The target is antibiotic biosynthesis monooxygenase.

Target sequence: MFVFISHLTVPPADHADLERHFRERSGLVDDFPGFLYLQLLRPQAGGATHTFLTAWESREAFRRYMRSREHAVSHAREPGEIMGRTEVRHEAYEVLMDSRRPAAWMP

Starting nanobody, numbered sequentially along the chain: EVQLVESGGGLVQPGGSLTLSCAASGFTFDNLSMAWYRQAPGKKRELVAYISAEGYPGYMKSVKGRFTISRDNAKNSVYLQMNSLRAEDTAVYYCAAFDYDTFNYYWGQGTLVTVSS

Computed backbone of the complex, before any changes:
Amino acid sequence: MFVFISHLTVPPADHADLERHFRERSGLVDDFPGFLYLQLLRPQAGGATHTFLTAWESREAFRRYMRSREHAVSHAREPGEIMGRTEVRHEAYEVLMDSRRPAAWMP
Amino acid sequence: EVQLVESGGGLVQPGGSLTLSCAASGFTFDNLSMAWYRQAPGKKRELVAYISAEGYPGYMKSVKGRFTISRDNAKNSVYLQMNSLRAEDTAVYYCAAFDYDTFNYYWGQGTLVTVSS
């Protein structure tokens, strides 16, 4: 199981536009082979950075999506102006434990 | 070492055309998605066009139908054909790459496009 995290930073005045961008997402990833789920996380306590988390069956499933037509279409179809103004940092993780899969710890 | 080098910027009249080029060196080019970003004076940088390693393109709304992104893997290069240029297209244009293995972004130094009425 693989998790890819995007840290999305915009000025506070743009938070509503950023959140609307994701609320109006195409949803093409939802049925992509090996996709599990996604979350958009709003910062608390006056933080400036949103977190966009995607979960995948494998690193290779994520790589196939990032190279796919579905990903490219989603990029073009969404209001790209806010994403172009967003500072983005990425992190990638192998999942060692998921409480919804109690036997999944040991790789 | 890795490097992205833009070229093709310049002064053009409204309604004119320009082709931007970006040469990538030190990469496994087949493993990159490529993009063009722009930054107008006093504005934030914005995505203009994107192309996956397989050649699937995407465009921001305001350039769709006027701009075309393409890649030539044999030359390790990405291009932006800009047609029907408008004053609002005036910006510094940046080549960017995303590496699917390292998850790193890389940036060129930019090339200036001026559309003067």

All structures and binding changes described here are computed predictions, not experimental observations.

## Mutant 1

With p.Asn31Ser and p.Glu54Asp in the binder, predicted target engagement is comparable to that of the starting design, which remains the baseline. In CDR1, Ser31 gives up a hydrogen bond to target Arg63. In CDR2, the shorter Asp54 keeps the salt bridge to target Arg67, suggesting that either acid can reach it.

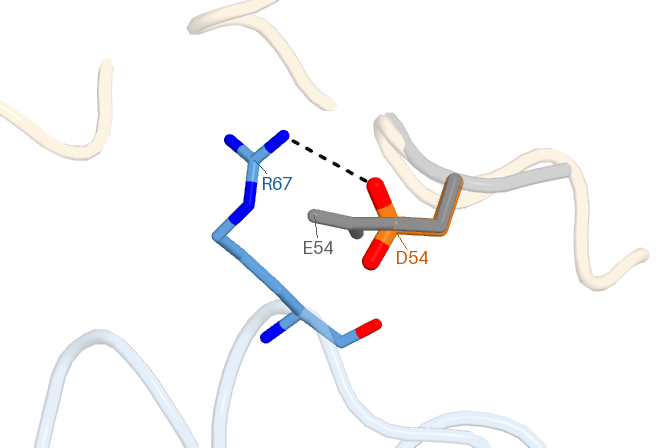
The p.Glu54Asp site beside target Arg67, with the old side chain gray, the new one orange and the target blue. In every panel, a dashed line is a polar contact in that particular model; the text follows the consensus of the predictions, so the two can differ.

## Mutant 2

Under p.Asp30Glu, p.Asn31Thr, p.Tyr100Val and p.Asp101Ser, predicted affinity moves downward. In the baseline's CDR3, Tyr100 lies against target Met66 and Arg67, and Asp101 pairs with target Arg63. The two CDR1 residues hydrogen-bond to the same arginines. The mutant cannot be placed reliably, so which contacts survive is unknown.

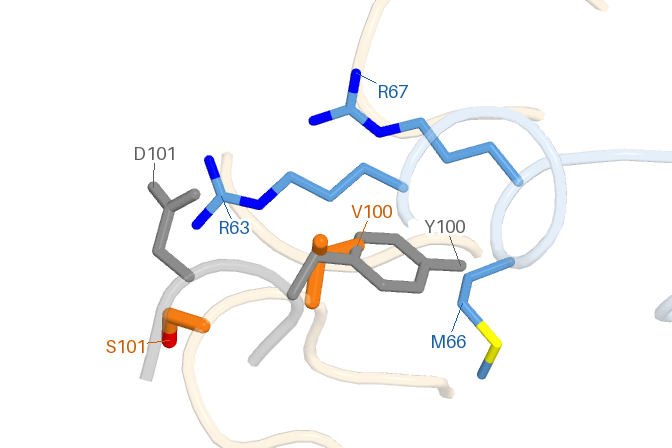
Mutations p.Tyr100Val and p.Asp101Ser near target Arg63, Met66 and Arg67.

## Mutant 3

For p.Tyr56Asp with p.Gly58Trp, the prediction is weakened binding. In CDR2, Tyr56 originally covers target Ser68, Arg69 and Ala72, while Gly58 grazes target Ala76. Removing one ring and adding a larger one nearby may spoil the fit, though the mutant's position is uncertain.

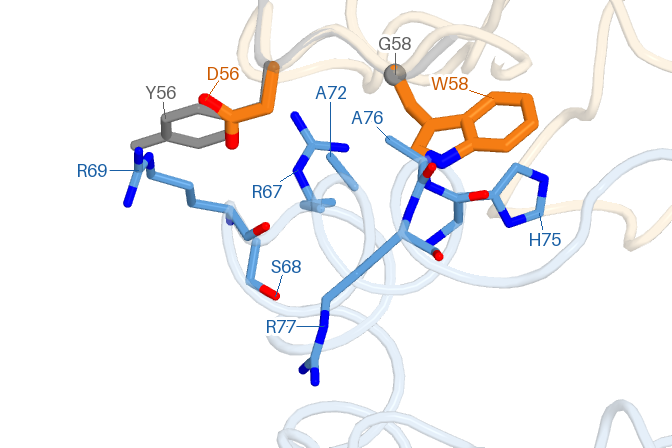
Mutations p.Tyr56Asp and p.Gly58Trp, laid onto the baseline pose near target Ser68, Arg69, Ala72 and Ala76.

## Mutant 4

Together, p.Glu54Trp and p.Asp101Gln hurt modelled binding severely. They remove the carboxylates that pair with target Arg67 and Arg63, respectively. No dependable pose emerges, but lost charge pairing, the bulk of tryptophan or both could be responsible.

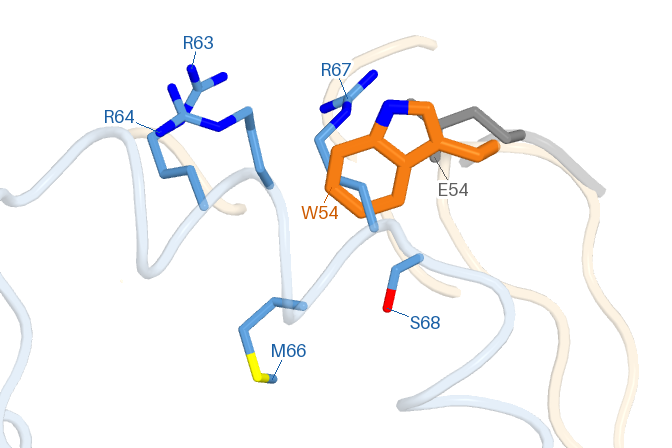
Mutation p.Glu54Trp, laid onto the baseline pose near target Arg63, Met66 and Arg67.

## Mutant 5

The combination of p.Ser52Ile, p.Tyr59Lys, p.Tyr100Glu and p.Asp101Ser leaves predicted engagement comparable to the baseline, and it is not kept. The binder sits differently: its Ile52 rests against target Arg67 and its Glu100 forms a salt bridge there, while its Lys59 and Ser101 find no lasting partner. The new contacts may offset those lost with Tyr100 and Asp101.

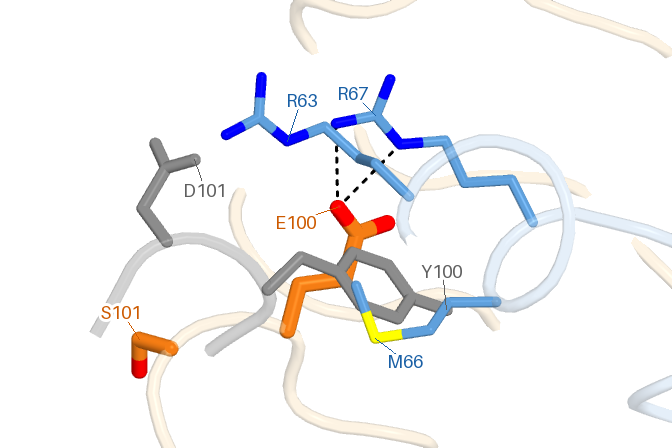
Mutations p.Tyr100Glu and p.Asp101Ser near target Arg63, Met66 and Arg67.

## Mutant 6

Under p.Tyr105His, computed affinity moves upward, and the mutant becomes the baseline. Tyr105 in CDR3 has no steady partner, whereas His105 lies against His90 on a target strand and hydrogen-bonds to it. The smaller ring, able to donate or accept a hydrogen bond, probably places a polar atom at a more suitable distance.

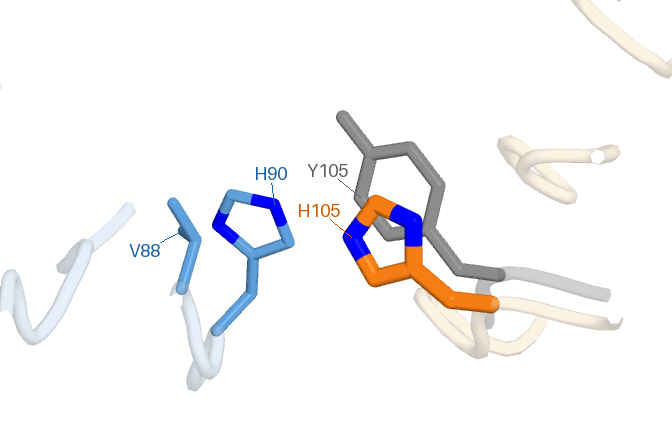
Mutation p.Tyr105His beside target Val88 and His90.

## Mutant 7

For p.Tyr50Val with p.Ser52Thr, the prediction is improved binding, and both are carried forward. Where serine makes only glancing contact, Thr52 settles against target Arg67 and hydrogen-bonds to its backbone. Val50 keeps contact with target His75 but gives up His71 and Ala72. Elsewhere, binder Lys61 meets target Glu78, and binder Tyr100 loses its bond to the target Met66 backbone. Thr52 is a plausible source of the gain, but it is not tested alone.

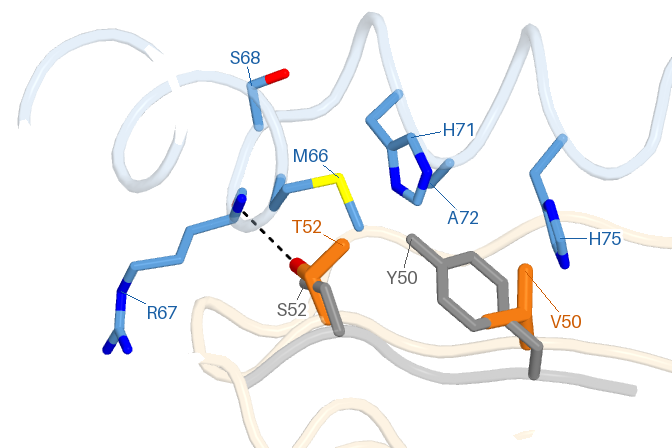
Mutations p.Tyr50Val and p.Ser52Thr near target Arg67, His71, Ala72 and His75.

## Mutant 8

Combining p.Val50Tyr with p.His105Glu hurts predicted binding greatly. Local contacts do not explain this: Glu105 still bonds to target His90, and Tyr50 bonds to the backbone of target His75 and Ala76. The cost may lie elsewhere, since binder Asn31 and Thr52 lose their hydrogen bonds to target Arg63 and Arg67, and binder Leu47 leaves target His75.

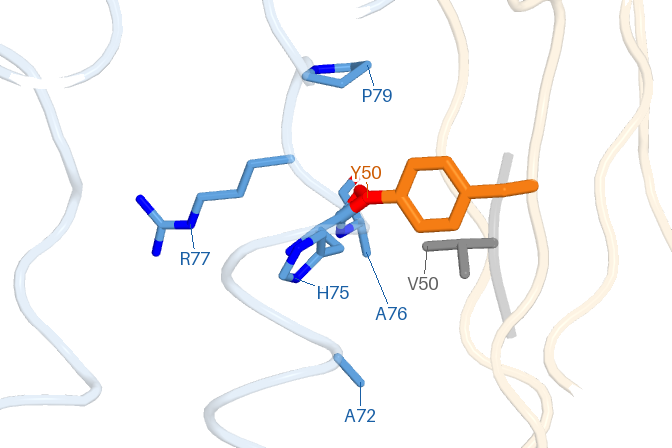
Mutation p.Val50Tyr near target Ala72, His75 and Ala76.

## Mutant 9

With p.Thr52Gln, p.Tyr56Ala, p.Tyr59His and p.Tyr100Ala, modelled engagement is sharply reduced. The pose changes, Gln52 lacks threonine's bond to the target Arg67 backbone, and His59 only brushes target Arg69. Neither alanine holds a contact, so the loss of two rings along target residues 66 to 69 probably contributes.

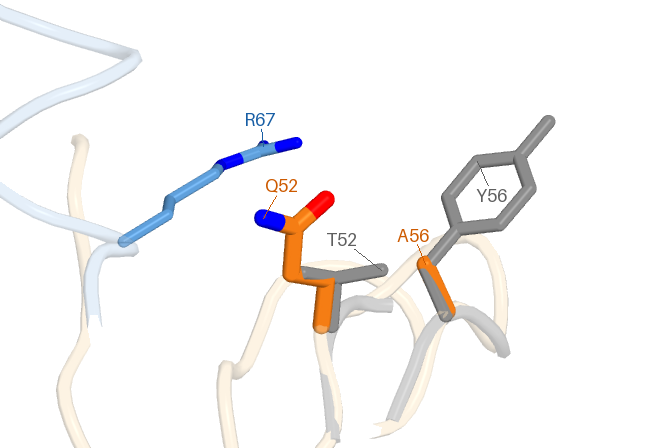
Mutations p.Thr52Gln and p.Tyr56Ala near target Arg67, with the baseline binder laid onto the new pose.

## Mutant 10

Under p.Glu54Asp and p.Phe103Tyr, predicted affinity rises, and both join the baseline. Tyr103 in CDR3 keeps its ring against target Phe4, Phe62 and Ala92 and adds a hydrogen bond to target Arg59. Asp54 preserves the salt bridge to target Arg67, and binder Tyr100 regains its bond to target Met66. Since Asp54 also appears in the neutral mutant 1, tyrosine is the likelier contributor, suiting a hydrophobic patch with a polar rim.

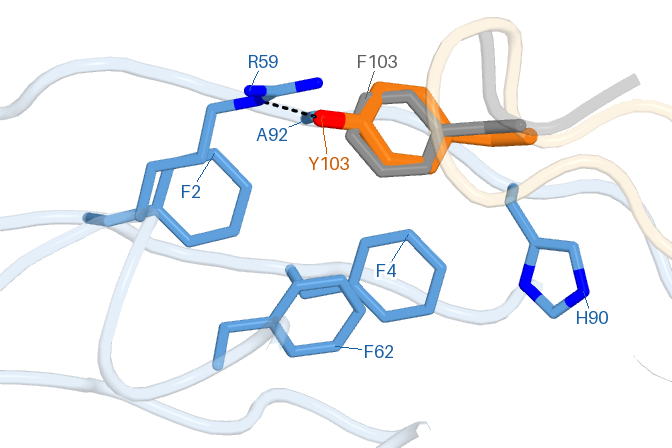
Mutation p.Phe103Tyr among target Phe2, Phe4, Arg59, Phe62 and Ala92.

## Mutant 11

For p.Asp30Tyr, p.Thr52Val, p.Pro57Ile and p.Tyr59Leu, the prediction is much weaker binding. In the baseline, Asp30 and Thr52 hydrogen-bond to target Arg67, while the other two sites hardly meet the target. Valine has threonine's shape without its hydroxyl, and replacing proline may loosen CDR2, but there is no trustworthy pose to confirm either cause.

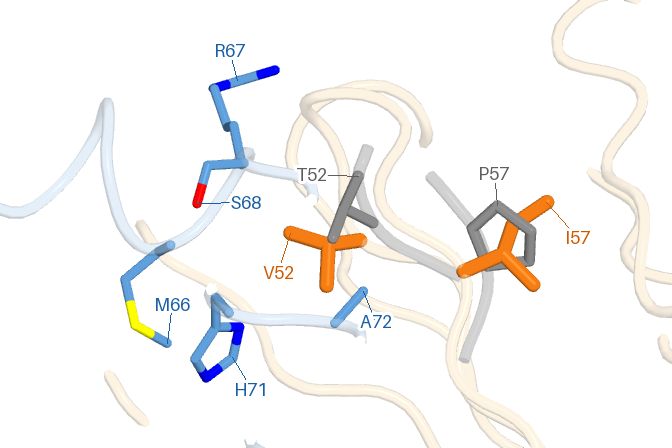
Mutations p.Thr52Val and p.Pro57Ile, laid onto the baseline pose near target Arg67, His71 and Ala72.

## Mutant 12

Together, p.Tyr100Phe and p.Tyr103Asn hurt computed binding badly. Phe100 still covers target Met66 and Arg67 but has no hydroxyl for the Met66 backbone. Asn103 retains only target Phe4, losing Phe62, Ala92 and the bond to Arg59. At target Arg67, binder Ala53 gains contact as binder Asn31 loses a hydrogen bond. Uncovering the hydrophobic patch is plausibly the larger cost.

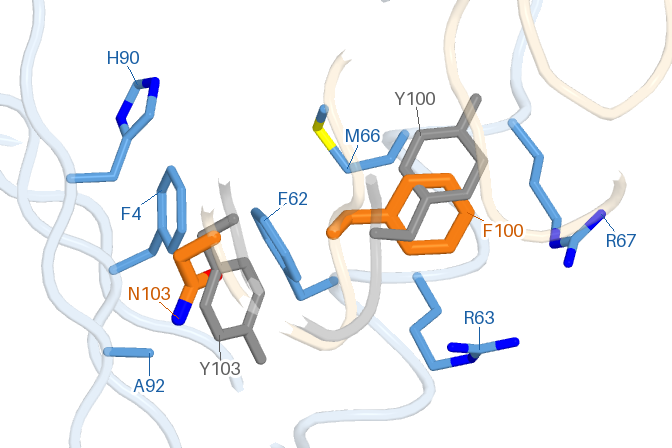
Mutations p.Tyr103Asn and p.Tyr100Phe near target Phe4, Phe62, Met66 and Arg67.

## Mutant 13

With p.Asp30Glu and p.Tyr103Val, predicted engagement is greatly reduced. Glu30 preserves the backbone hydrogen bond to target Arg67. Val103 touches target Phe4 and His90 but misses Phe62, Ala92 and Arg59. Among other shifts, binder Asp101 loses a salt bridge to target Arg59. Hydrophobicity alone seems insufficient at position 103 without the reach of a ring.

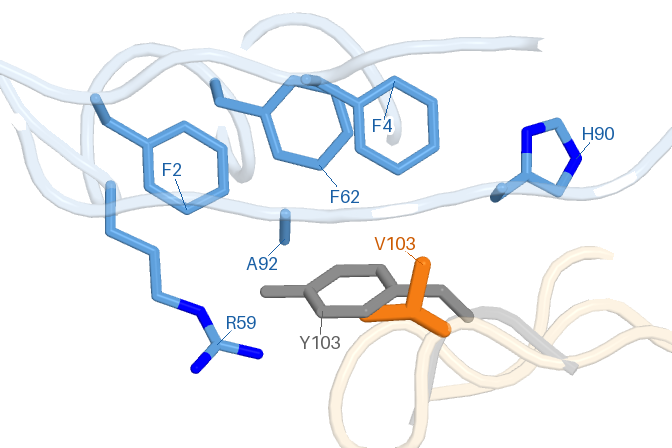
Mutation p.Tyr103Val among target Phe4, Arg59, Phe62, His90 and Ala92.

## Mutant 14

Under p.Val50Tyr and p.Gly58Ala, modelled affinity moves upward, giving a new baseline. Tyr50 spans target His71, Ala72 and His75 and hydrogen-bonds to His71, while the added methyl of Ala58 meets target Ala72. Binder Ala53, Met60 and Tyr103 gain contacts with target Arg67, Ala76 and Phe2, respectively. The contrast with mutants 7 and 8 suggests that the value of Tyr50 depends on the accompanying mutations.

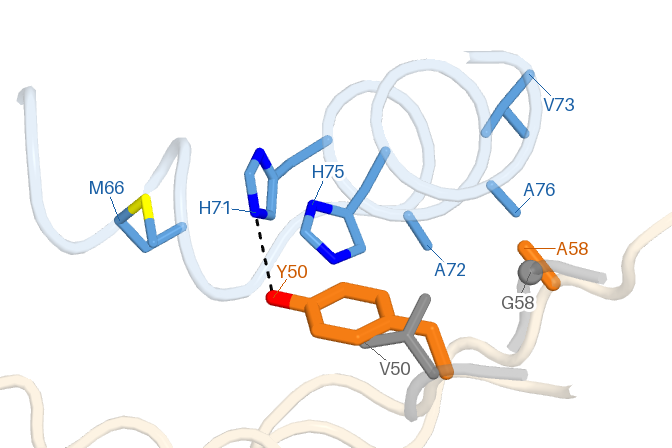
Mutations p.Val50Tyr and p.Gly58Ala near target His71, Ala72, His75 and Ala76.

## Mutant 15

For p.Ala53Tyr with p.Pro57Val, binding is predicted to be far weaker. Binder Ala53 already sits against target Arg67, so a tyrosine may crowd it. Binder Pro57 only skims target Ala72 and may matter more for loop shape. Both ideas are tentative because the mutant has no reliable pose.

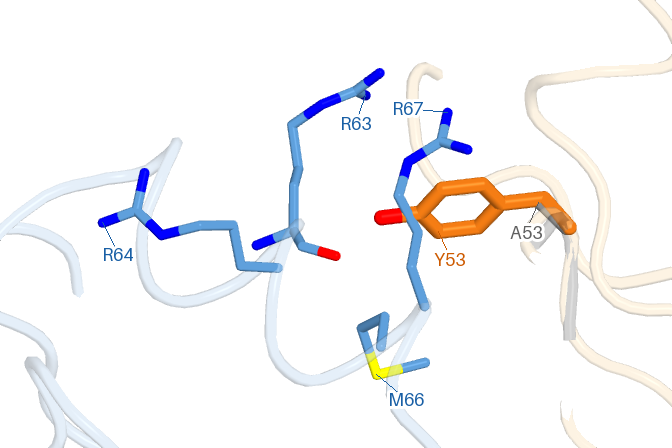
Mutation p.Ala53Tyr, laid onto the baseline pose near target Arg63, Arg64, Met66 and Arg67.

## Mutant 16

The set p.Thr52Ser, p.Tyr56Leu, p.Phe98Ile and p.Tyr103Thr hurts predicted binding severely. It trims a side chain beside target Arg67 and removes three interface rings, including binder Phe98, which lies against target Phe4, Met66 and His90. Lost packing is a reasonable explanation, although the complex cannot be modelled with confidence.

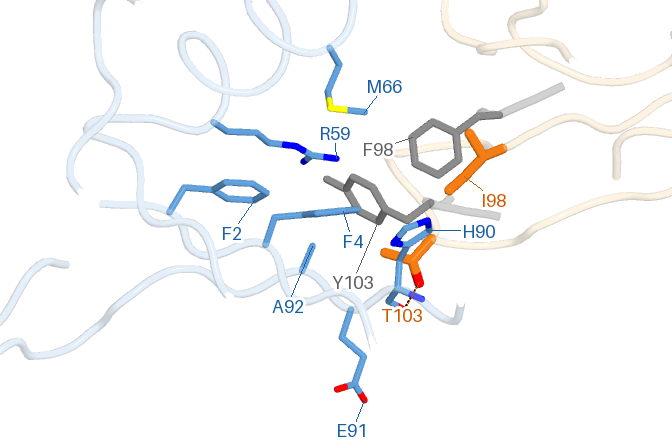
Mutations p.Tyr103Thr and p.Phe98Ile near target Phe2, Phe4, Met66 and His90.

## Mutant 17

With p.Asn31Thr, p.Ser33Asn, p.Ala53Ser and p.Asp54Gly, computed engagement improves, and all four enter the baseline. Asn33 gains a hydrogen bond to the target Met66 backbone, and Ser53 gains one to target Arg67. In exchange, Thr31 gives up bonds to target Arg63 and Arg67, and Gly54 gives up the salt bridge. The binder's framework also engages: Tyr37 and Arg45 meet target Gly84, and Glu46 meets target Glu81. These gains apparently outweigh the losses, though no single mutation can take the credit.

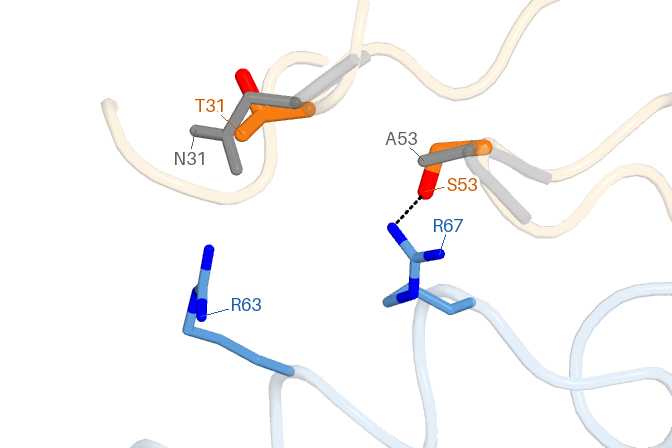
Mutations p.Asn31Thr and p.Ala53Ser beside target Arg63 and Arg67.

## Mutant 18

Under p.Tyr50Phe and p.Tyr56Pro, predicted affinity falls steeply. Phe50 cannot make the hydrogen bond to target His71 and lies instead against target Ser68, Arg69 and Ala72, partly where Tyr56 sits in the baseline. Pro56 has no stable contact, and the newly gained framework contacts disappear. The missing hydroxyl, the missing ring and proline's constraint on the backbone could each contribute.

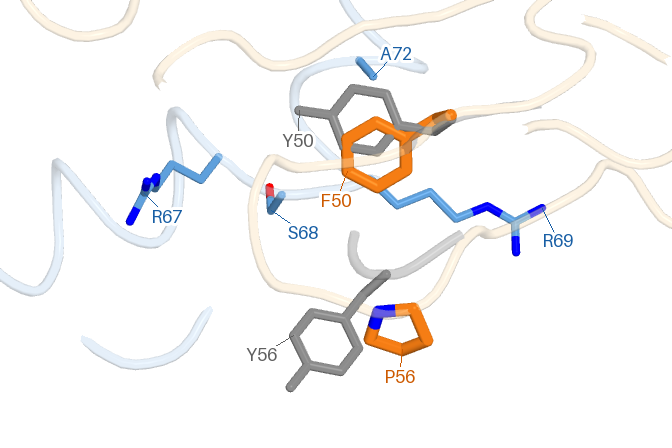
Mutations p.Tyr50Phe and p.Tyr56Pro near target Ser68, Arg69 and Ala72, with the baseline binder laid onto the new pose.

## Mutant 19

For p.Thr31Asn, p.Thr52Ser, p.Tyr103Phe and p.His105Tyr, all returns to starting residues, the prediction is much weaker binding. Asn31 recovers its bond to target Arg63, and Ser52 keeps the bond to the target Arg67 backbone. However, Phe103 and Tyr105 lose the hydrogen bonds to target Arg59 and His90, and the framework releases target Glu81 and Gly84. These losses seem to dominate, despite a new salt bridge between binder Asp30 and target Arg67.

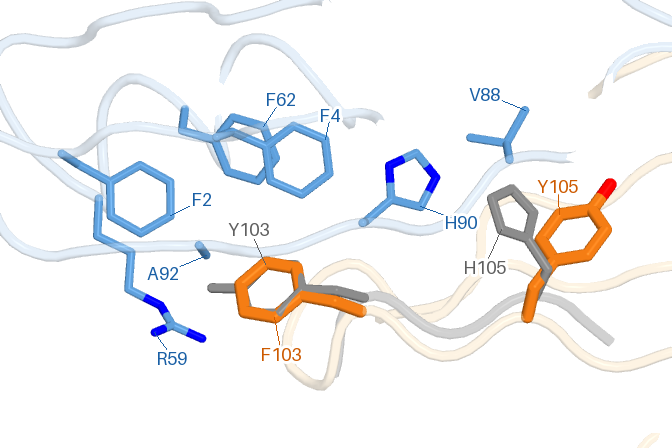
Mutations p.Tyr103Phe and p.His105Tyr near target Phe4, Arg59, Phe62 and His90.

## What the predictions favor

Mutant 17 is the best design overall and is predicted to bind far better than the starting nanobody. It carries p.Asn31Thr, p.Ser33Asn, p.Ser52Thr, p.Ala53Ser, p.Glu54Gly, p.Gly58Ala, p.Phe103Tyr and p.Tyr105His.

Final sequence: EVQLVESGGGLVQPGGSLTLSCAASGFTFDTLNMAWYRQAPGKKRELVAYITSGGYPAYMKSVKGRFTISRDNAKNSVYLQMNSLRAEDTAVYYCAAFDYDTYNHYWGQGTLVTVSS

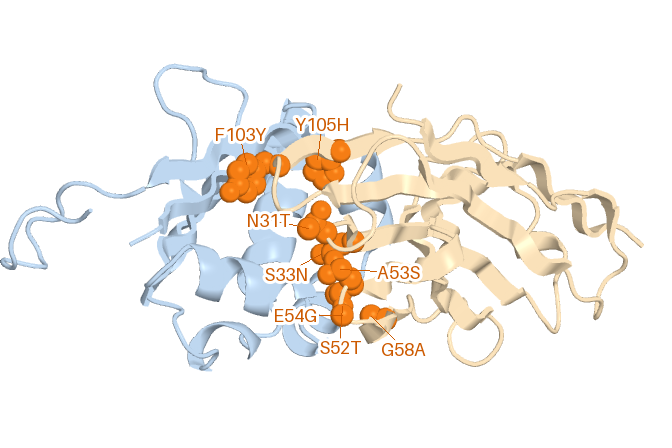
The final complex, with the target pale blue, the binder pale orange and side chains that differ from the start as orange spheres.

In CDR3, the predictions favor aromatic rings at positions 98 and 103 over the hydrophobic patch around target Phe4, with tyrosine at 103 also bonding to target Arg59. Histidine at 105 suits target His90. In this pose, binder Tyr100 covers target Met66 and Arg67, and binder Asp101 pairs with target Arg59 and Arg63.

Along the target's surface from Met66 to His75, the favored binder has tyrosines at 50 and 56, alanine at 58, and compact hydrogen-bonding side chains at 33, 52 and 53. With these in place, an acid at 54 appears dispensable. Framework residues, including Leu47, Met60 and Lys61, extend the interface over the adjoining target loop.

The predictions argue against small replacements for Tyr103, loss of the ring at 56, bulky aromatics at 53, 54 or 58, and replacement of Pro57. Each of these changes is tested only alongside others, so its individual cost remains an inference.